The target was a DUF4377 domain-containing protein from Flaviramulus basaltis, or possibly one domain of it, and the binder was a nanobody.

Target sequence: MPKNWNRKKLIIFLLIIGILLNCTKNNEISDVNIRLSNISDLNFENIIVNPGSSERVNYGNIDSGMFSDYKNFEKAYGYGFVELTANGEKYSIVPIDYVGESPLRDGDYTYQLDLVKRDGGYSELTINLIQE

Starting nanobody: QVQLVESGGGLVQAGASLRLSCAASGSGLNSMPGVFGWYRQAPGKQRELVAAINAFDDSTNYADSVKGRFTISRDRAKNMVYLQMNSLKPEDTAVYYCNFAEYRGGRYEDSWGQGTQVTVSS

Residues are numbered sequentially along each chain, not by an antibody scheme. The site combined strand residues of the target, including F81, S92, I93, R118, Y122 and E124, with loop residues such as Y79 and the stretch from V94 to D97. The nanobody met it with all three CDR loops and part of its framework. All structures were computed, and each gain, loss or lack of change in binding was predicted rather than measured. Each mutant was built on the running best, initially the starting nanobody, and compared with it.

## Mutant 1: S59V, Y103R, R104I

Together, S59V in CDR2 and Y103R and R104I in CDR3 gave a large predicted loss. The mutant could not be placed reliably on the target. S59 had made no lasting contact, but Y103 had rested against target Y79, I93 and P95, and R104 had lain against target I96 while forming a salt bridge with D97. Losing either CDR3 side chain could have been responsible.

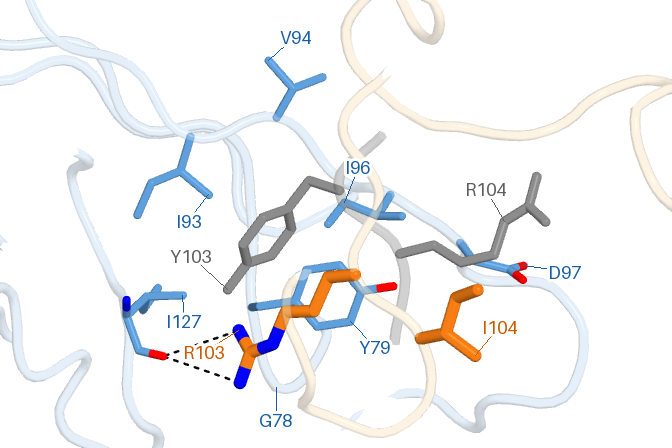
Y103R and R104I near target Y79, I93, I96 and D97, with old side chains gray, new ones orange and target residues blue. Throughout, dashed lines are the polar contacts of just the one model drawn; the text counts only contacts that most of the models share.

## Mutant 2: Y103V

Y103V alone was predicted to be strongly deleterious, and no dependable complex emerged. Besides its ring contacts, Y103 had formed a backbone-to-backbone hydrogen bond with target I96. Valine could in principle make that bond too, so its short side chain, unable to cover the same surface, was the likelier problem.

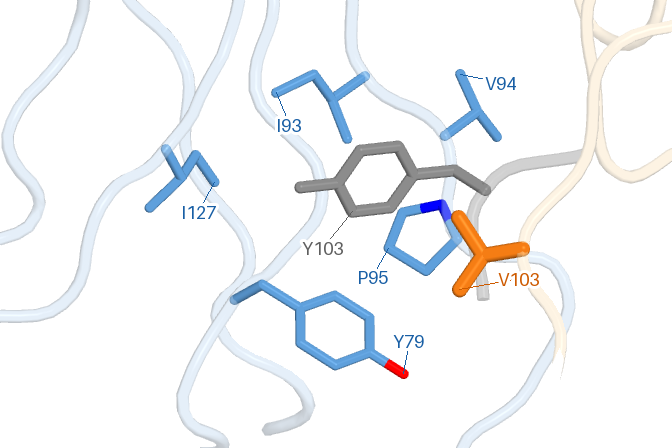
Y103V, laid onto the earlier design's pose, with target Y79, I93 and P95.

## Mutant 3: Y103L

Y103L was expected to hurt greatly. The binding mode was again uncertain. Leucine is longer than valine and also hydrophobic, which suggested that the patch around target Y79 and I93 needed a broad, flat ring and not merely a nonpolar group.

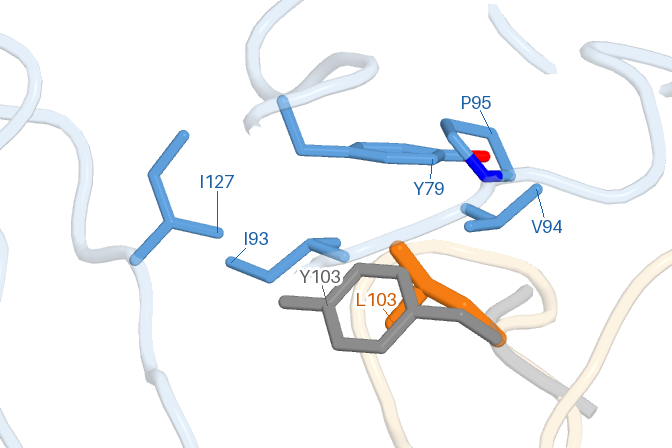
Y103L beside target Y79, I93 and P95.

## Mutant 4: Y108W

Y108W in CDR3 brought a predicted gain and became the running best. The tyrosine had contacted target E124 and hydrogen-bonded to the backbone of target S92. Tryptophan kept the E124 contact, reached target I93 and bonded instead to the backbone of target L125. The larger indole probably covered more of the strands while still offering a hydrogen-bond donor. Elsewhere, binder A52 settled against target Y122, and binder Y103 drew away from target P95.

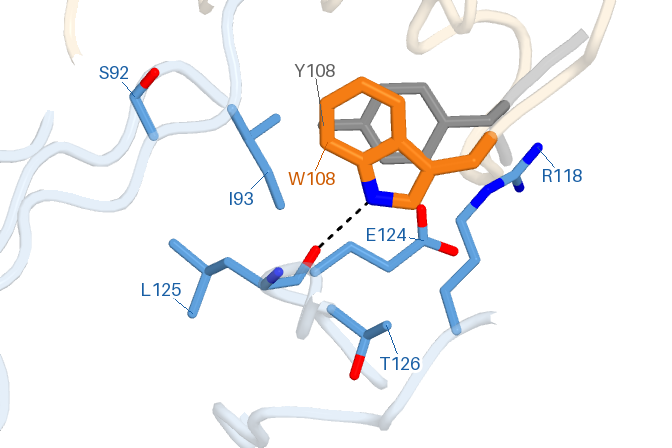
Y108W among target S92, I93, E124 and L125.

## Mutant 5: F56N, G105N, D110G

A large loss was predicted for F56N in CDR2 combined with G105N and D110G in CDR3. F56 had lain against target F81 and V94, whereas asparagine only grazed V94. N105 brushed target Y79 and E101, without the backbone hydrogen bond that glycine had made to Y79. G110 gave up the salt bridge to target R118. Three contacts weakened at once, and their costs could not be separated.

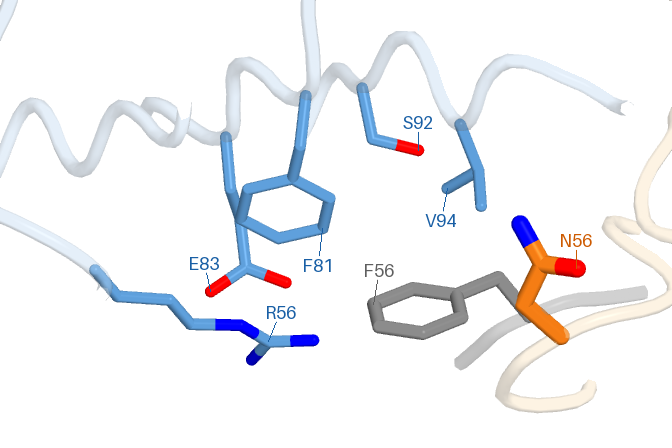
F56N with target F81, E83, S92 and V94.

## Mutant 6: W108R

W108R was predicted to be highly deleterious. No trustworthy placement was found. Arginine might have seemed a partner for target E124, but a flexible, charged chain probably could not replace the ring surface that tryptophan laid over target I93 and E124.

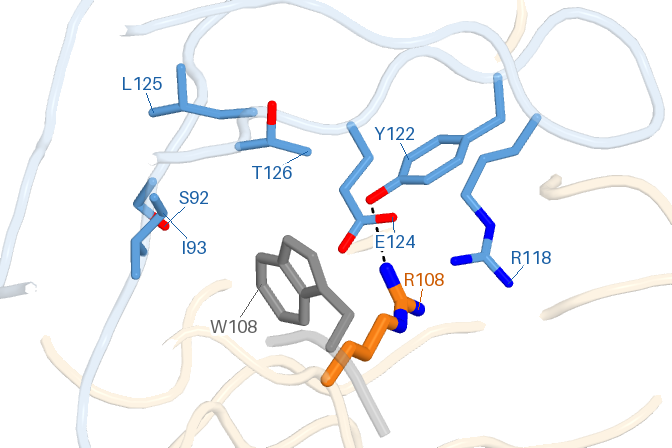
W108R near target I93, R118, E124 and L125.

## Mutant 7: Y103Q

Y103Q led to a large predicted loss, with the complex left undefined. Glutamine offered a polar tip, as tyrosine did, but no aromatic face for target Y79 and I93.

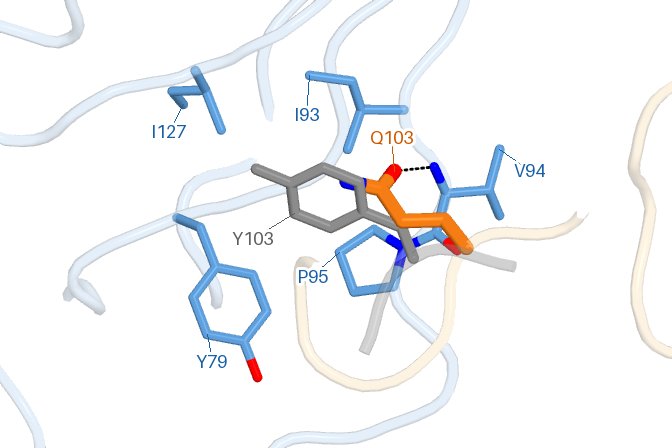
Y103Q next to target Y79, I93 and P95.

## Mutant 8: N54R, N99L, G105L

The combination of N54R in CDR2 with N99L and G105L in CDR3 was expected to hurt badly. N54 had hydrogen-bonded to target S92, and arginine bonded instead to the backbone of target K90. Position 99 remained at the fringe of target R118. L105 leaned on target E101 but lacked glycine's backbone bond to target Y79. The new contacts apparently did not repay the lost ones.

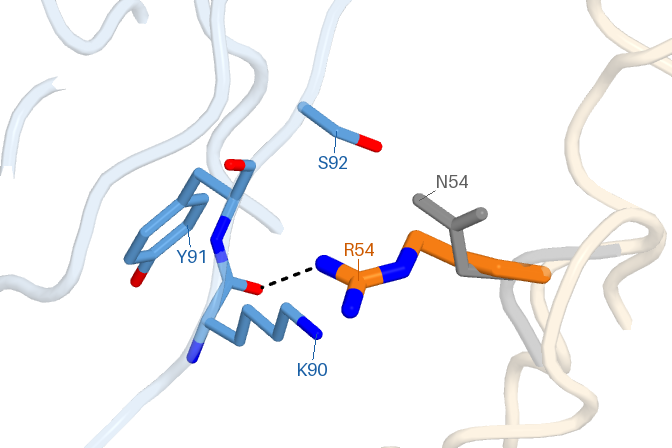
N54R alongside target K90, Y91 and S92.

## Mutant 9: N54F, R104L, G106S

N54F, R104L and G106S together were predicted to be strongly deleterious. F54 sat against target S92 without asparagine's hydrogen bond. L104 still touched target I96 but could not pair with D97. In CDR3, S106 pressed on target Y79, which glycine had only skimmed. Binder K67 regained a salt bridge with target E89, while binder A52 left target Y122. Trading polar bonds for simple contact may have been costly, though no substitution was isolated.

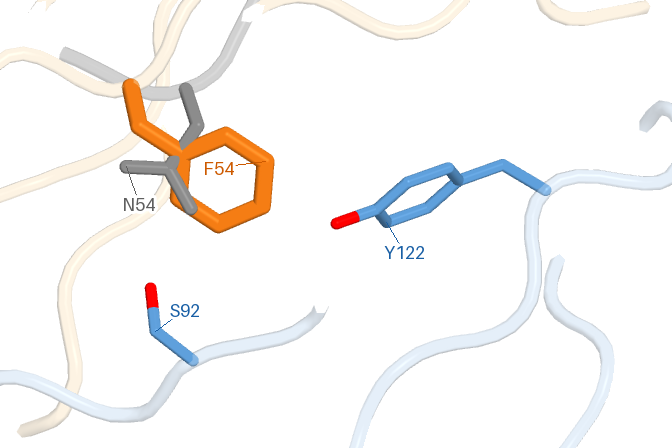
N54F with target S92 and Y122.

## Mutant 10: A101G, Y103F, W108R

The CDR3 substitutions A101G, Y103F and W108R produced a large predicted loss. The nanobody had no reliable position on the target. A101 had made no persistent contact, and W108R had been similarly damaging alone, so this mutant revealed little about phenylalanine at 103.

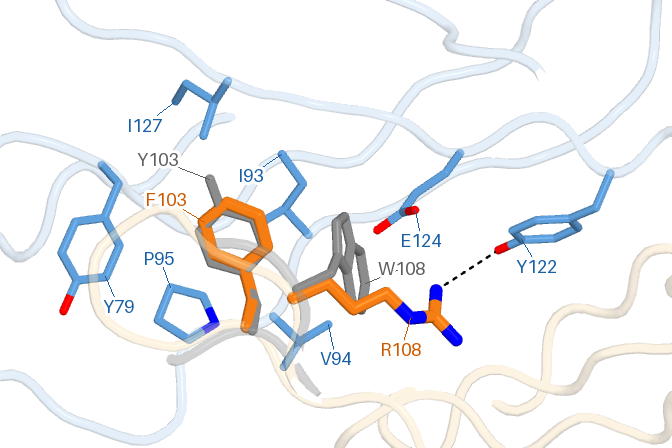
Y103F and W108R with target Y79, I93, Y122 and E124.

## Mutant 11: A55S, Y103F, W108Y

A55S, Y103F and W108Y were together expected to hurt. CDR2 position 55 stayed clear of the target. F103 preserved the contacts with target Y79 and I93 and the backbone bond to I96, and also reached P95 and I127, so a ring without a hydroxyl could occupy the site. Y108 returned to the backbone of target S92, giving up I93 and L125. That reversal of mutant 4 could plausibly account for the loss.

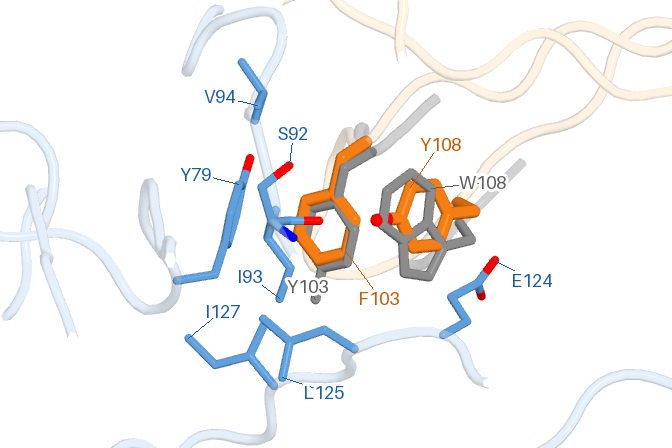
Y103F and W108Y with target Y79, S92, I93, E124 and L125.

## Mutant 12: D58G

D58G in CDR2 was predicted to be beneficial, and it joined W108 in the running best. Neither aspartate nor glycine made steady contact with the target, but framework residue L49 gained a backbone-to-backbone hydrogen bond with target G120. The effect was presumably indirect, perhaps through a freer loop or less negative charge facing an acidic target.

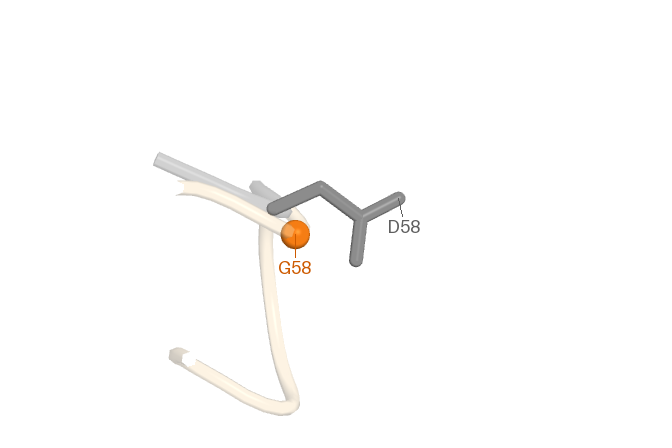
D58G, with no target residue close enough to be drawn.

## Mutant 13: G106V

For G106V, the predicted loss was large. The complex could no longer be modelled with confidence. Glycine had lightly touched target Y79 and I127, and a branched side chain may have crowded them or distorted the CDR3 loop.

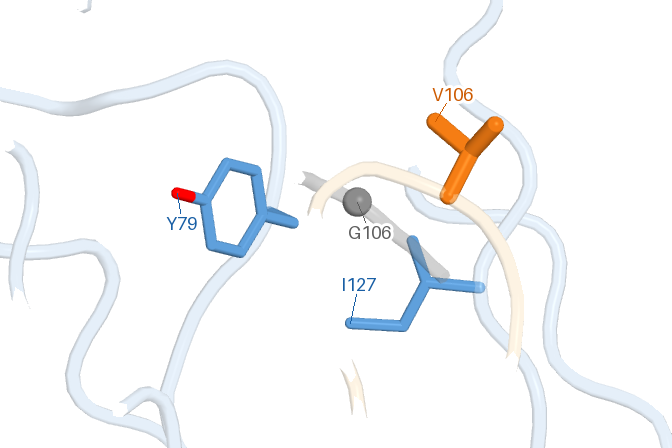
G106V beside target Y79 and I127.

## Mutant 14: V35I, Y103R, D110E

V35I in CDR1, with Y103R and D110E, was expected to hurt severely. No convincing binding mode remained. V35 had lain at the edge of target Y122 and D110 had paired with target R118, but both substitutions were conservative. Removal of the ring at 103 was the likeliest cause, given the earlier single substitutions there.

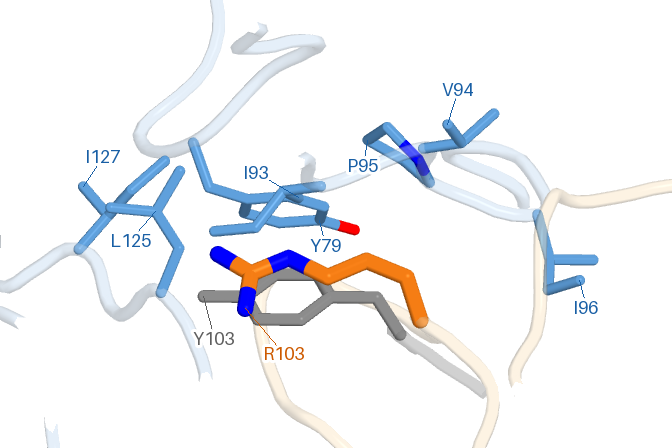
Y103R, laid onto the earlier design's pose, with target Y79, I93, P95 and I96.

## Mutant 15: Y103G

Y103G was predicted to be very deleterious, leaving the nanobody's placement unresolved. Glycine retained the atoms for the backbone bond to target I96, but had nothing to set against Y79 and I93. The backbone alone apparently could not anchor the loop.

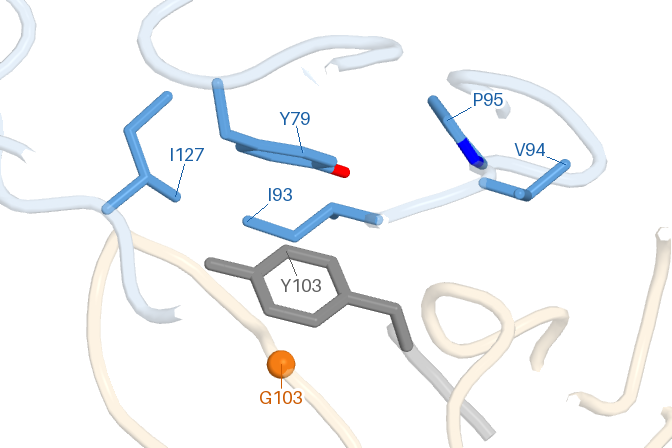
Y103G near target Y79, I93 and P95.

## Mutant 16: F56L

F56L was predicted to be neutral and was not carried forward. Leucine kept the contact with target V94 but lost F81. Binder R104 re-formed its salt bridge with target D97, and binder D57 no longer sat close to the like charge of target E83, while the bond from binder L49 to target G120 disappeared. These shifts may have balanced out. Unlike position 103, this one tolerated an aliphatic side chain.

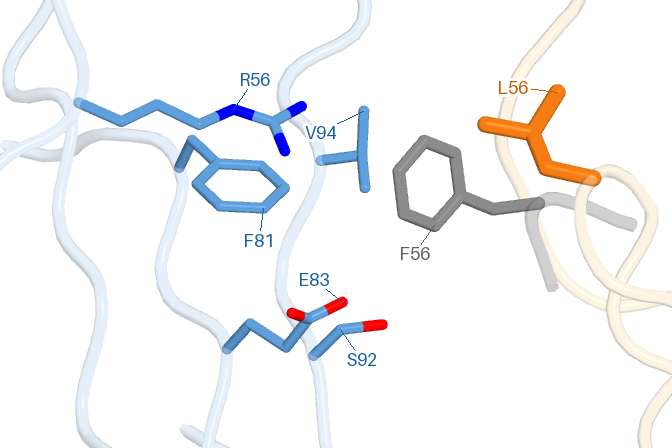
F56L facing target F81, E83 and V94.

## Mutant 17: G106E

G106E resulted in a large predicted loss. Glutamate made fuller contact with target Y79 than glycine had, but brought its charge close to target E101. Repulsion probably contributed, although uncharged valine had also fared badly, pointing to a more general need for glycine's small size or flexibility.

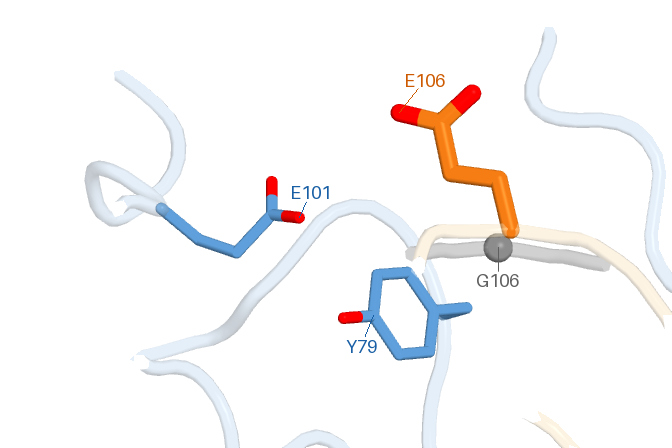
G106E with target Y79 and E101.

## Mutant 18: P33V, A55T, F56Y

P33V in CDR1, together with A55T and F56Y, was expected to help, and all three entered the running best. V33 kept proline's contact with target V94 but not I96, and T55 stayed out of contact. Y56 retained target F81 and V94, added S92 and hydrogen-bonded to E83. As in mutant 16, the D57 repulsion and the L49 backbone bond both vanished. A hydroxyl reaching a carboxylate beside a hydrophobic patch was an attractive explanation, but F56Y was never tested alone.

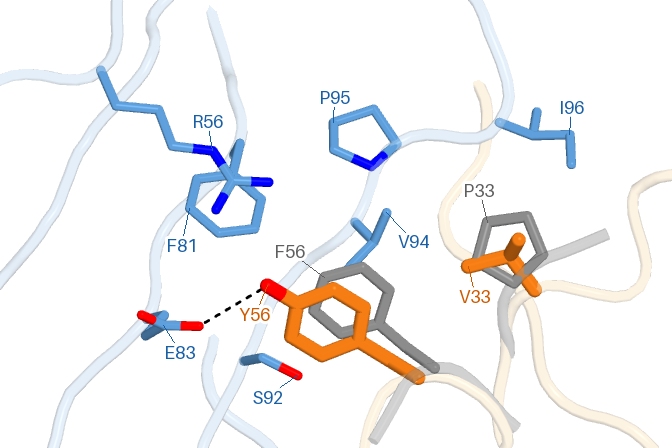
F56Y and P33V with target F81, E83, S92, V94 and I96.

## What the target favored

The best design overall carried P33V, A55T, F56Y, D58G and Y108W. Its interface was modelled with confidence, and it showed a large predicted gain over the starting nanobody.

Final nanobody: QVQLVESGGGLVQAGASLRLSCAASGSGLNSMVGVFGWYRQAPGKQRELVAAINTYDGSTNYADSVKGRFTISRDRAKNMVYLQMNSLKPEDTAVYYCNFAEYRGGRWEDSWGQGTQVTVSS

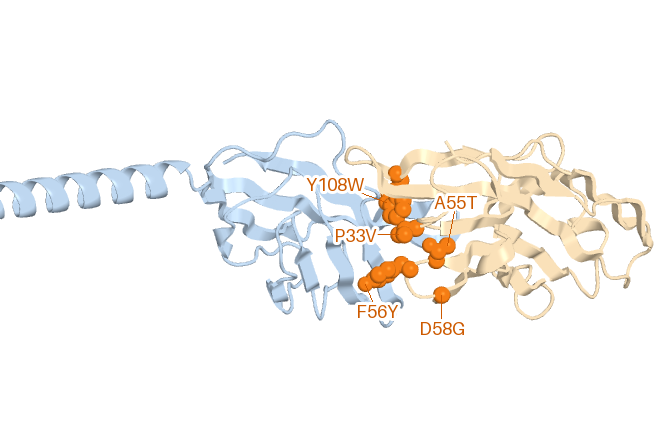
The final complex, with the target pale blue, the binder pale orange and side chains that differ from the start as orange spheres.

The predictions favored an interface carried by three aromatic binder residues. Position 103 needed a ring against target Y79 and I93, with its backbone bonded to target I96. Position 108 did best with tryptophan, lying on target E124 and bonding to the backbone of target L125. Position 56 suited a hydrophobic side chain over target V94, and tyrosine there also engaged target F81 and E83. Glycine was preferred to aspartate at 58, away from the contact surface.

Around this core, binder R104 paired with target D97, binder Y39, N99 and D110 engaged target R118, and binder V35, L49, A52 and N61 surrounded target Y122, though none of these was varied alone. The predictions argued most clearly against nonaromatic residues at 103, arginine at 108, and bulk or negative charge at 106. Less conclusively, they favored keeping N54 and G105, whose replacements appeared only in combinations with large predicted losses.